A phenylalanine in a loop, its aromatic ring available to a partner, marked the binding site on the target, a GCN5-related N-acetyltransferase from Bacillota. The binder was a 64-residue helical miniprotein. All structures and binding outcomes described here were computer predictions, not measurements.

Target sequence: MPKISLLPYTKERVHEFYKQYIYDPMIFSKDSDIKSYIYSKPLVDDYYENKVLDPTRHYFAICLDDKTIGEIQIKYIDFKKRCGTLSVALVNDSVKGHGYGTQAERLMIDYAFKSLGLLTLYADAVLRNRRSQHVLEKLGFLYTHEDDMLRYYVLHRY

Starting binder sequence: MSKLKEKLLKKYQNDKELQKFLKKATSDFEAISYLAKFIIKKNSSFSTDSAIAFLEEFKEEEEK

Co-folded model of the target and the binder:
């Protein structure tokens, strides 16, 4: 049975992700906002240098065996409050609908609570993105509030 | 300076990049976060399970 693992998000894996990447239309609030993704080596190099290497962000590659199929991170880490925001993306539709995102998020939650010692994780999803909302709720995230674009969630370590 | 931060600064004295961030850390939590980031960066096969096991060793020492 193929197994999801979270491995270091090396420069090679960041490029592997973005070469396959297709925007999920559900990350846009409405269909008129939908745009196509175009791979750009300089932009991905910049993302690696400025986001992936940022010491206040913790990234992993989501790997199915040895192939990168997604990225996952804890961002906006507040060292005083010991909280952060969980974010995940899979490369395209070919790897969606198999529970891979849920498996990756569970592994990342374990890492966040057990290794980093975070007390609280936040997450959010676009209002029309019911799949993402159901995944968060299944993982135990509790609804907090909405704005005109996003539905917000919290998960406490206890 | 905490006992954990001093131990890490000595243990990783030859890693100039990690030294820079460890010196900035204002808590053991922040120091552990920087250590995790740098250890994972150095080994492309270092899974989250390996990171959890590795870092737990430092947390046990901190209990005292």
């Amino acid at each position: 049975m193929p197994k999801i693992s979270l491995l270091p998000y090396t420069k090679e894996r960041v490029h592997e992700f973005y070469k396959q990447y297709i925007y999920d239309p559900m990350i846009f609030s409405k269909d008129s906002d939908i745009k196509s993704y175009i791979y750009s080596k300089p932009l991905v190099d910049d993302y690696y240098e400025n986001k992936v290497l940022d010491p206040t962000r913790h990234y992993f590659a989501i790997c199915l065996d040895d192939k990168t199929i997604g990225e996952i991170q804890i961002k906006y880490i507040d060292f005083k409050k010991r909280c952060g925001t969980l974010s995940v993306a899979l490369v395209n539709d070919s790897v969606k609908g198999h529970g891979y995102g849920t498996q990756a998020e569970r592994l990342m939650i374990d890492y966040a609570f057990k290794s980093l010692g975070l007390l609280t994780l936040y997450a959010d999803a676009v209002l029309r993105n019911r799949r993402s909302q159901h995944v968060l709720e299944k993982l135990g995230f509790l609804y907090t509030h909405e704005d005109d674009m996003l539905r917000y969630y919290v998960l406490h370590r206890y | 300076m905490s006992k954990l931060k001093e131990k890490l600064l000595k243990k990783y004295q030859n890693d100039k990049e990690l030294q820079k961030f460890l010196k900035k850390a204002t808590s053991d939590f922040e120091a552990i976060s920087y250590l995790a980031k740098f250890i994972i960066k150095k080994n492309s096969s270092f899974s989250t399970d390996s990171a959890i096991a590795f870092l737990e060793e430092f947390k046990e020492e901190e209990e005292k």

That phenylalanine was target Phe79, and the binder's third helix lay against it through Phe29, Glu30 and Ser33. Along the same helix, Ser33 hydrogen-bonded to target His58, and Lys37 to the backbone of target Val52, Asp54 and Arg57. The binder's fourth helix met the target helix carrying Tyr111 and Lys114. Each mutant was made from the working design, the best so far, and compared with it.

The Phe21Tyr + Glu30Tyr + Ser47Gln mutant, modelled with the target, was seemingly a much weaker binder. Binder Phe21 had rested on target Pro55 and Glu30 on target Phe79, while Ser47, in a loop, only grazed the target. The mutant could not be placed reliably, so its contacts were unknown and no single replacement could be blamed.

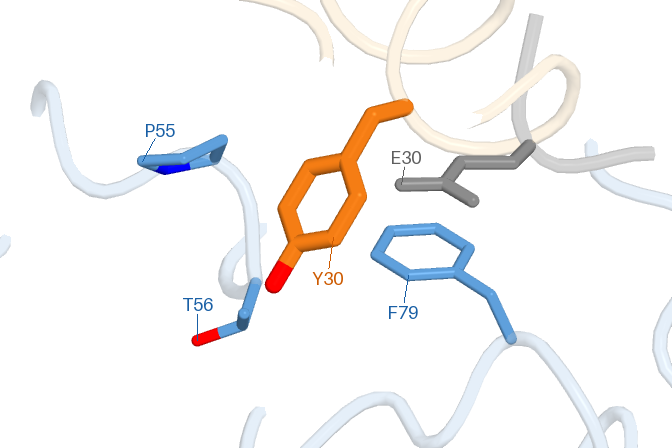
Glu30Tyr near target Pro55, Thr56 and Phe79, with the old side chain gray, the new one orange and target residues blue. The close-ups each come from a single predicted structure, whose polar contacts are dashed; the text follows the consensus of the predictions, so the two can differ.

With Ser27Asn, the binder was predicted to hold the target far more tightly. Ser27, in the loop before the third helix, had made no lasting contact, whereas asparagine hydrogen-bonded to the backbone of target Phe79. Its longer side chain probably reached a polar group that serine could not. This mutant became the working design.

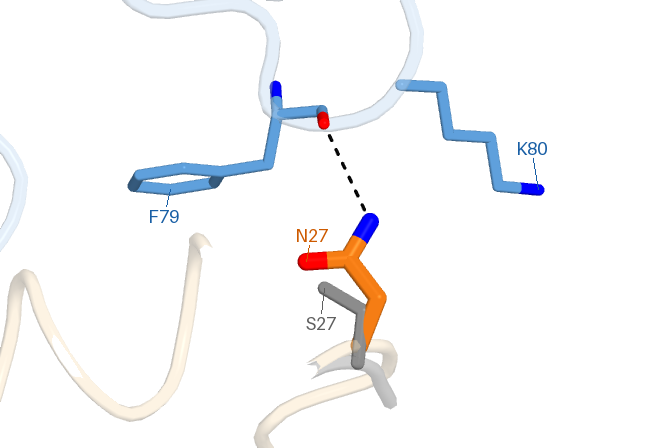
Ser27Asn beside target Phe79 and Lys80.

When the binder carried Phe29Trp, its predicted affinity fell. Phenylalanine had lain against target Arg82 and Gly117. Tryptophan kept both and added target Leu116, while the fourth helix gained contacts with target Ser115. The extra contacts did not explain the loss, though the larger ring may have fitted less comfortably. Phe29 stayed.

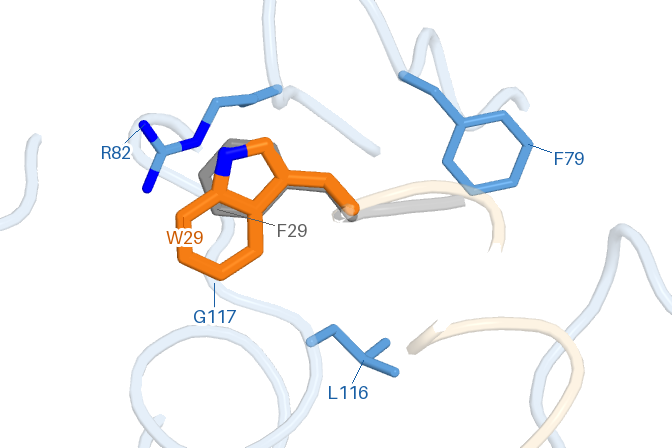
Phe29Trp among target Phe79, Arg82, Leu116 and Gly117.

The Asn43Val variant appeared in the model to be a far weaker binder. Both side chains only brushed target Pro8, and binder Phe29 even gained packing, so the interface offered no explanation. Asparagine tolerates backbone angles that branched valine disfavors, and the cost may have lain in the shape of the binder's loop.

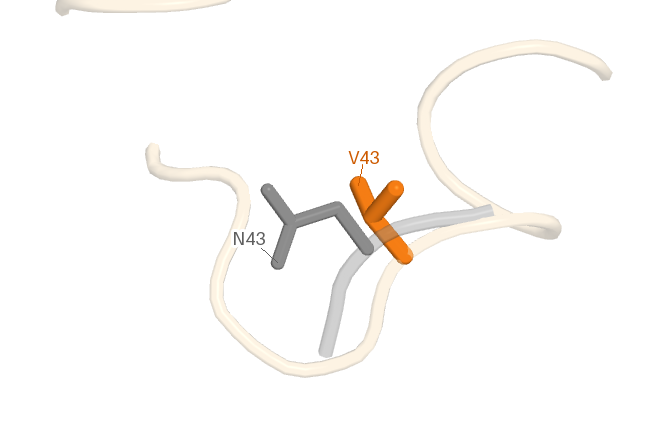
Asn43Val, with no target residue near enough to be drawn.

For Phe21Met + Ser33Ala + Ser44Val, the prediction was much looser binding. Methionine lost the contact with target Pro55. Alanine still touched target Phe79 but gave up the hydrogen bonding to target His58. Valine, in the loop, kept the backbone hydrogen bond to target Arg13 and added packing on target Thr10. Either loss could have outweighed that gain, and none of the replacements was kept.

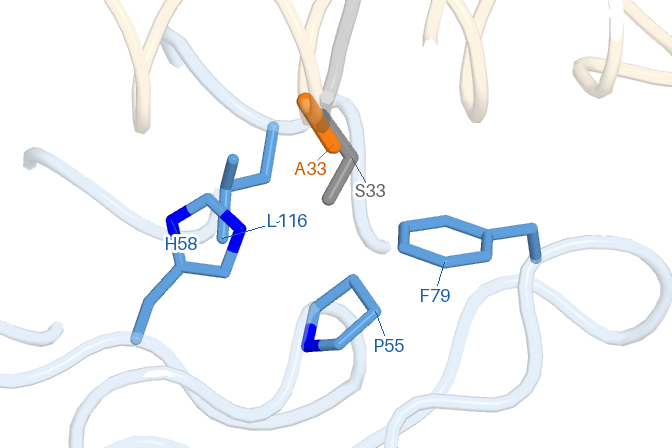
Ser33Ala among target Pro55, His58, Phe79 and Leu116.

With Leu55Thr in place, the computed affinity rose. Leucine, on the fourth helix, had scarcely reached target Ser115, while threonine hydrogen-bonded to it. A small hydroxyl-bearing side chain presumably suited this polar partner better than a hydrocarbon did. Thr55 joined Asn27 in the working design.

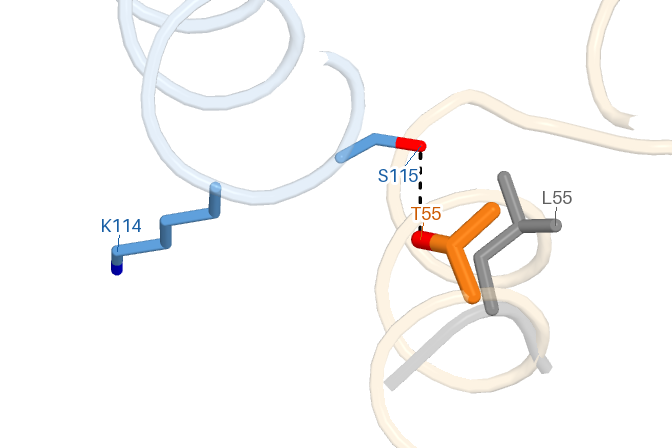
Leu55Thr beside target Lys114 and Ser115.

Modelled in the complex, Phe29Tyr + Ala36Leu + Glu62Phe came out as a stronger binder. Tyr29 kept the ring's packing on target Arg82 and Gly117 and added a hydrogen bond to the arginine, a natural partner for a hydroxyl. Leu36, on the third helix, settled against target Tyr111 and Ser115, which alanine had barely reached. Position 62 made no steady contact before or after.

The neighbors adjusted too: binder Ile52 and Thr55 gained contacts with target Ser115, while Lys37 lost target Leu53 and Ile40 lost target Tyr111. Positions 29 and 36 were plausible sources of the gain, but neither was isolated. All three replacements entered the working design.

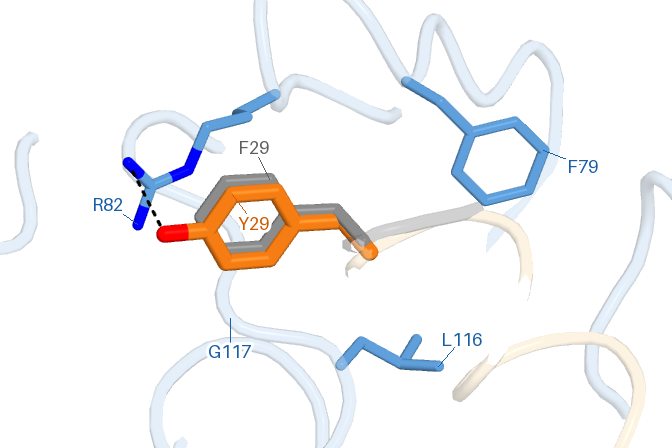
Phe29Tyr among target Phe79, Arg82, Leu116 and Gly117.

The Glu57Lys mutant was expected to bind about as well as the working design. Neither side chain at this fourth-helix position engaged the target, which probably explained why reversing the charge mattered so little. Glu57 was retained.

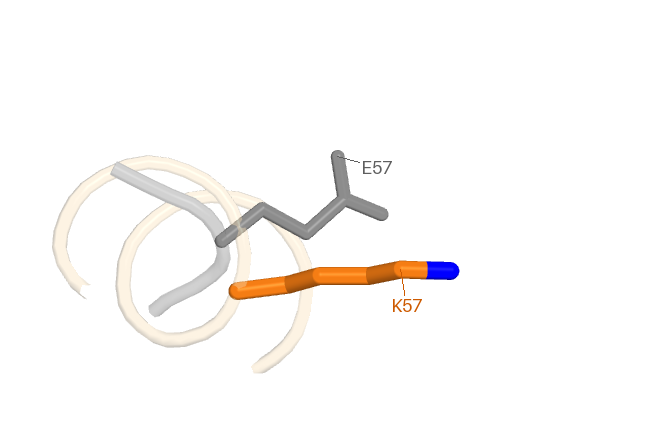
Glu57Lys, with no target residue close enough to be shown.

Given Glu30Lys + Lys37Arg + Ser45Ile, the binder's predicted affinity dropped sharply, and no dependable bound arrangement emerged. Glu30 had packed on target Phe79, and Ser45 had skimmed target Leu7 and Pro8. Lys37 had been hydrogen-bonded into the target backbone around Asp54. Arginine keeps the charge, but its broad, flat tip might not fit where a compact amino group did. The other replacements could also have been responsible.

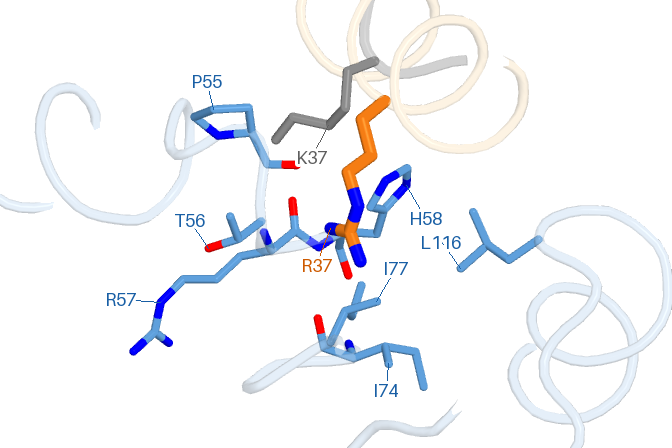
Lys37Arg, laid onto the earlier design's pose, near target Pro55, Arg57, His58 and Leu116.

The modelled Thr48Ala variant was seemingly no different as a binder. Like threonine, alanine on the fourth helix made a backbone-to-backbone hydrogen bond with target Leu6 and packed on target Leu6, Phe60 and Tyr111. A main-chain bond needs no particular side chain, and a methyl group apparently sufficed for the packing. Thr48 stayed.

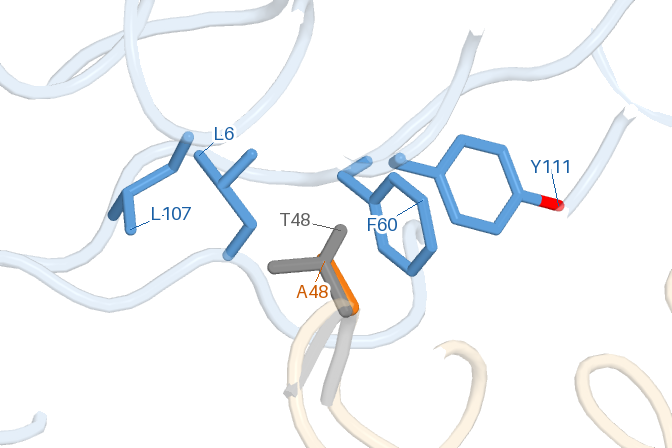
Thr48Ala among target Leu6, Phe60, Leu107 and Tyr111.

For Tyr29Phe + Leu36Tyr + Ala51Gly, the model indicated looser binding. Removing the hydroxyl at position 29 removed the hydrogen bond to target Arg82. Tyr36 and Gly51 each kept contact with target Ser115 but lost packing on target Tyr111. Binder Thr55 gained a hydrogen bond to the Ser115 backbone as Ile52 lost its bond to that residue. Poorer coverage of Tyr111 and the missing hydroxyl may both have contributed, and the mutant was set aside.

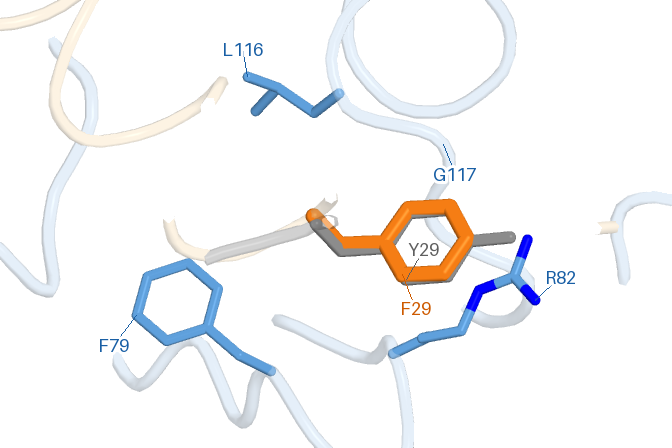
Tyr29Phe among target Phe79, Arg82, Leu116 and Gly117.

When the binder bore Tyr29Lys + Phe46Trp + Thr55Leu, its computed affinity fell steeply. No trustworthy complex was obtained, so only the old contacts could guide interpretation. The replacements removed the groups that had hydrogen-bonded to target Arg82 and Ser115, and enlarged a loop residue that had only grazed the target. Lysine would also have brought a positive charge near Arg82.

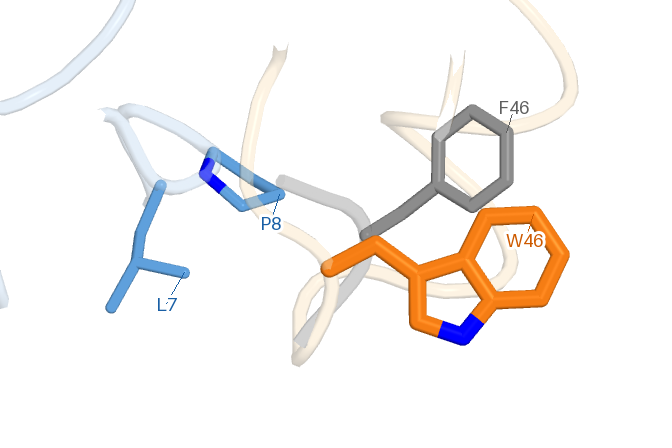
Phe46Trp, laid onto the earlier design's pose, beside target Leu7 and Pro8.

The Tyr29Arg + Leu36Tyr + Ile40Leu variant was likewise modelled as a far weaker binder, again without a reliable placement. Leu36 had covered target Tyr111 and Ser115, and Ile40 target Pro8 and Phe60. As in the previous mutant, a cation had replaced the ring facing target Arg82. Repulsion was a reasonable suspicion, although neither cation was tried alone.

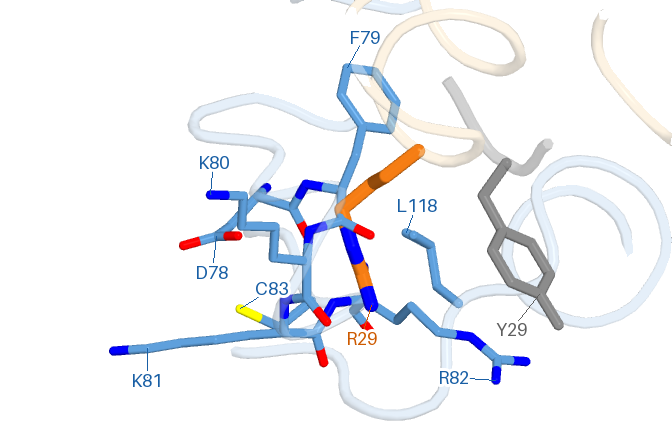
Tyr29Arg, laid onto the earlier design's pose, near target Phe79, Lys80, Arg82 and Leu118.

With Tyr29Phe + Leu36Ala + Phe46Leu, binding was predicted to be much looser. Phe29 still packed on target Arg82 but lost the hydrogen bond and the contact with target Gly117. Ala36 fell short of target Tyr111 and Ser115, and Leu46 remained marginal. Despite some new contacts elsewhere, binder Thr48, Ala51 and Ile52 lost backbone hydrogen bonds to the target, and Asp49 came near the like-charged target Asp110. The smaller side chains may have let the fourth helix shift.

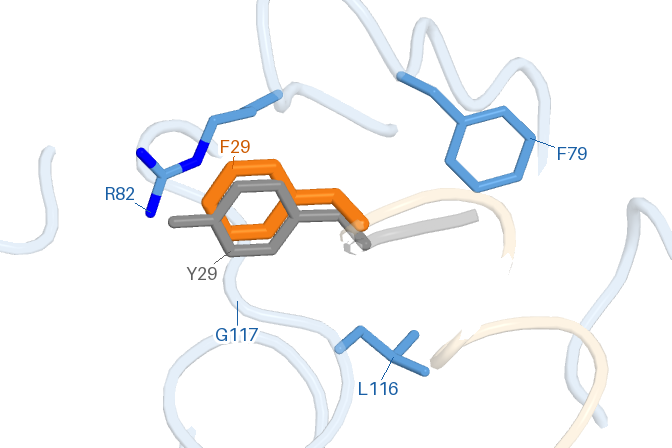
Tyr29Phe with target Phe79, Arg82, Leu116 and Gly117 around it.

On taking Ile40Gly, the binder held roughly steady in predicted affinity. Isoleucine, on the third helix, had packed on target Pro8 and Phe60. Glycine barely met Pro8, while binder Lys37 regained target Leu53. The isoleucine's packing thus seemed dispensable, or was compensated, but with no clear gain Ile40 remained.

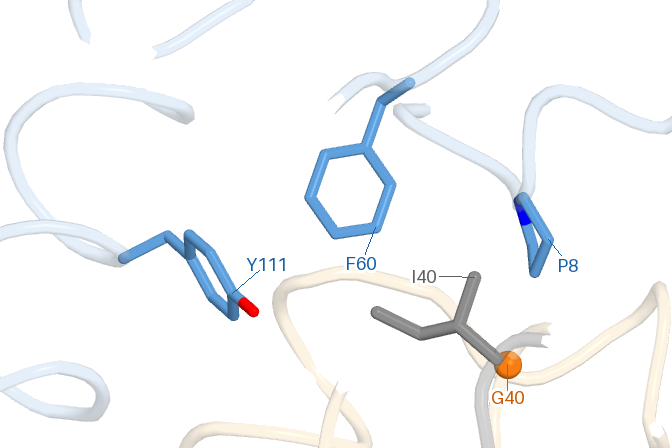
Ile40Gly near target Pro8, Phe60 and Tyr111.

Modelled with the target, Asn27Asp + Ile40Gly + Thr48Glu looked like a weaker binder. Asp27 traded the hydrogen bond to the target Phe79 backbone for a salt bridge with target Lys80, and Gly40 again barely met target Pro8. Glu48 kept threonine's contacts and added target Leu107, but brought a charge into a largely nonpolar patch. Binder Thr26 gained a hydrogen bond to target Lys80, and Phe21 lost target Pro55. Since Ile40Gly alone had been neutral, suspicion fell on the two acids or on the combination.

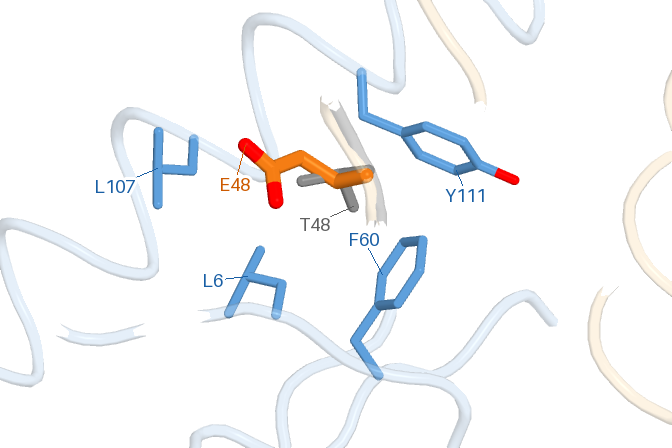
Thr48Glu among target Leu6, Phe60, Leu107 and Tyr111.

The best design overall therefore carried Ser27Asn + Phe29Tyr + Ala36Leu + Leu55Thr + Glu62Phe. It was predicted to bind far more strongly than the starting binder, with a confidently modelled interface.

Final binder sequence: MSKLKEKLLKKYQNDKELQKFLKKATNDYEAISYLLKFIIKKNSSFSTDSAIAFTEEFKEEFEK

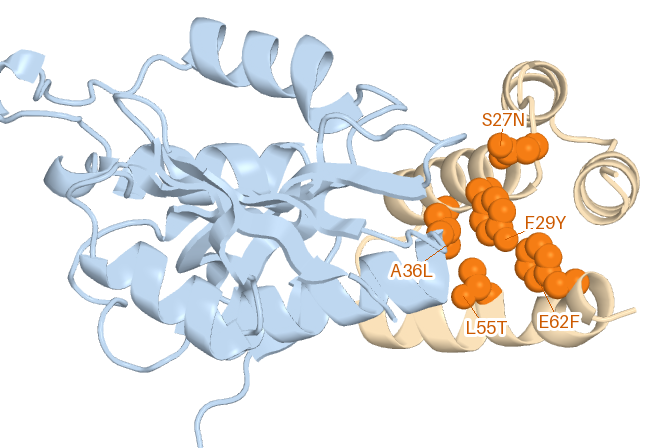
The final complex, with the target pale blue, the binder pale orange and the side chains that differ from the start as orange spheres.

The predictions favored well-placed hydrogen bonds more than added bulk. The clearest evidence was for asparagine at binder position 27, reaching the backbone of target Phe79, and threonine at 55, meeting target Ser115. Tyrosine at 29, against target Arg82, and leucine at 36, over target Tyr111, were favored as part of a group. The best design also kept Phe21 on target Pro55, Glu30 on target Phe79, Ser33 at target His58, Lys37 at the neighboring backbone, and Ala51 and Ile52 on target Tyr111, though none was tested alone. Binder positions 40, 48 and 57 tolerated glycine, alanine and lysine respectively.

The predictions argued against tryptophan at binder position 29 and valine at 43. Less certainly, because the replacements came in groups, they discouraged a positive charge at 29, alanine or tyrosine at 36, acids at 27 and 48, and disturbance of Ser33 or Lys37.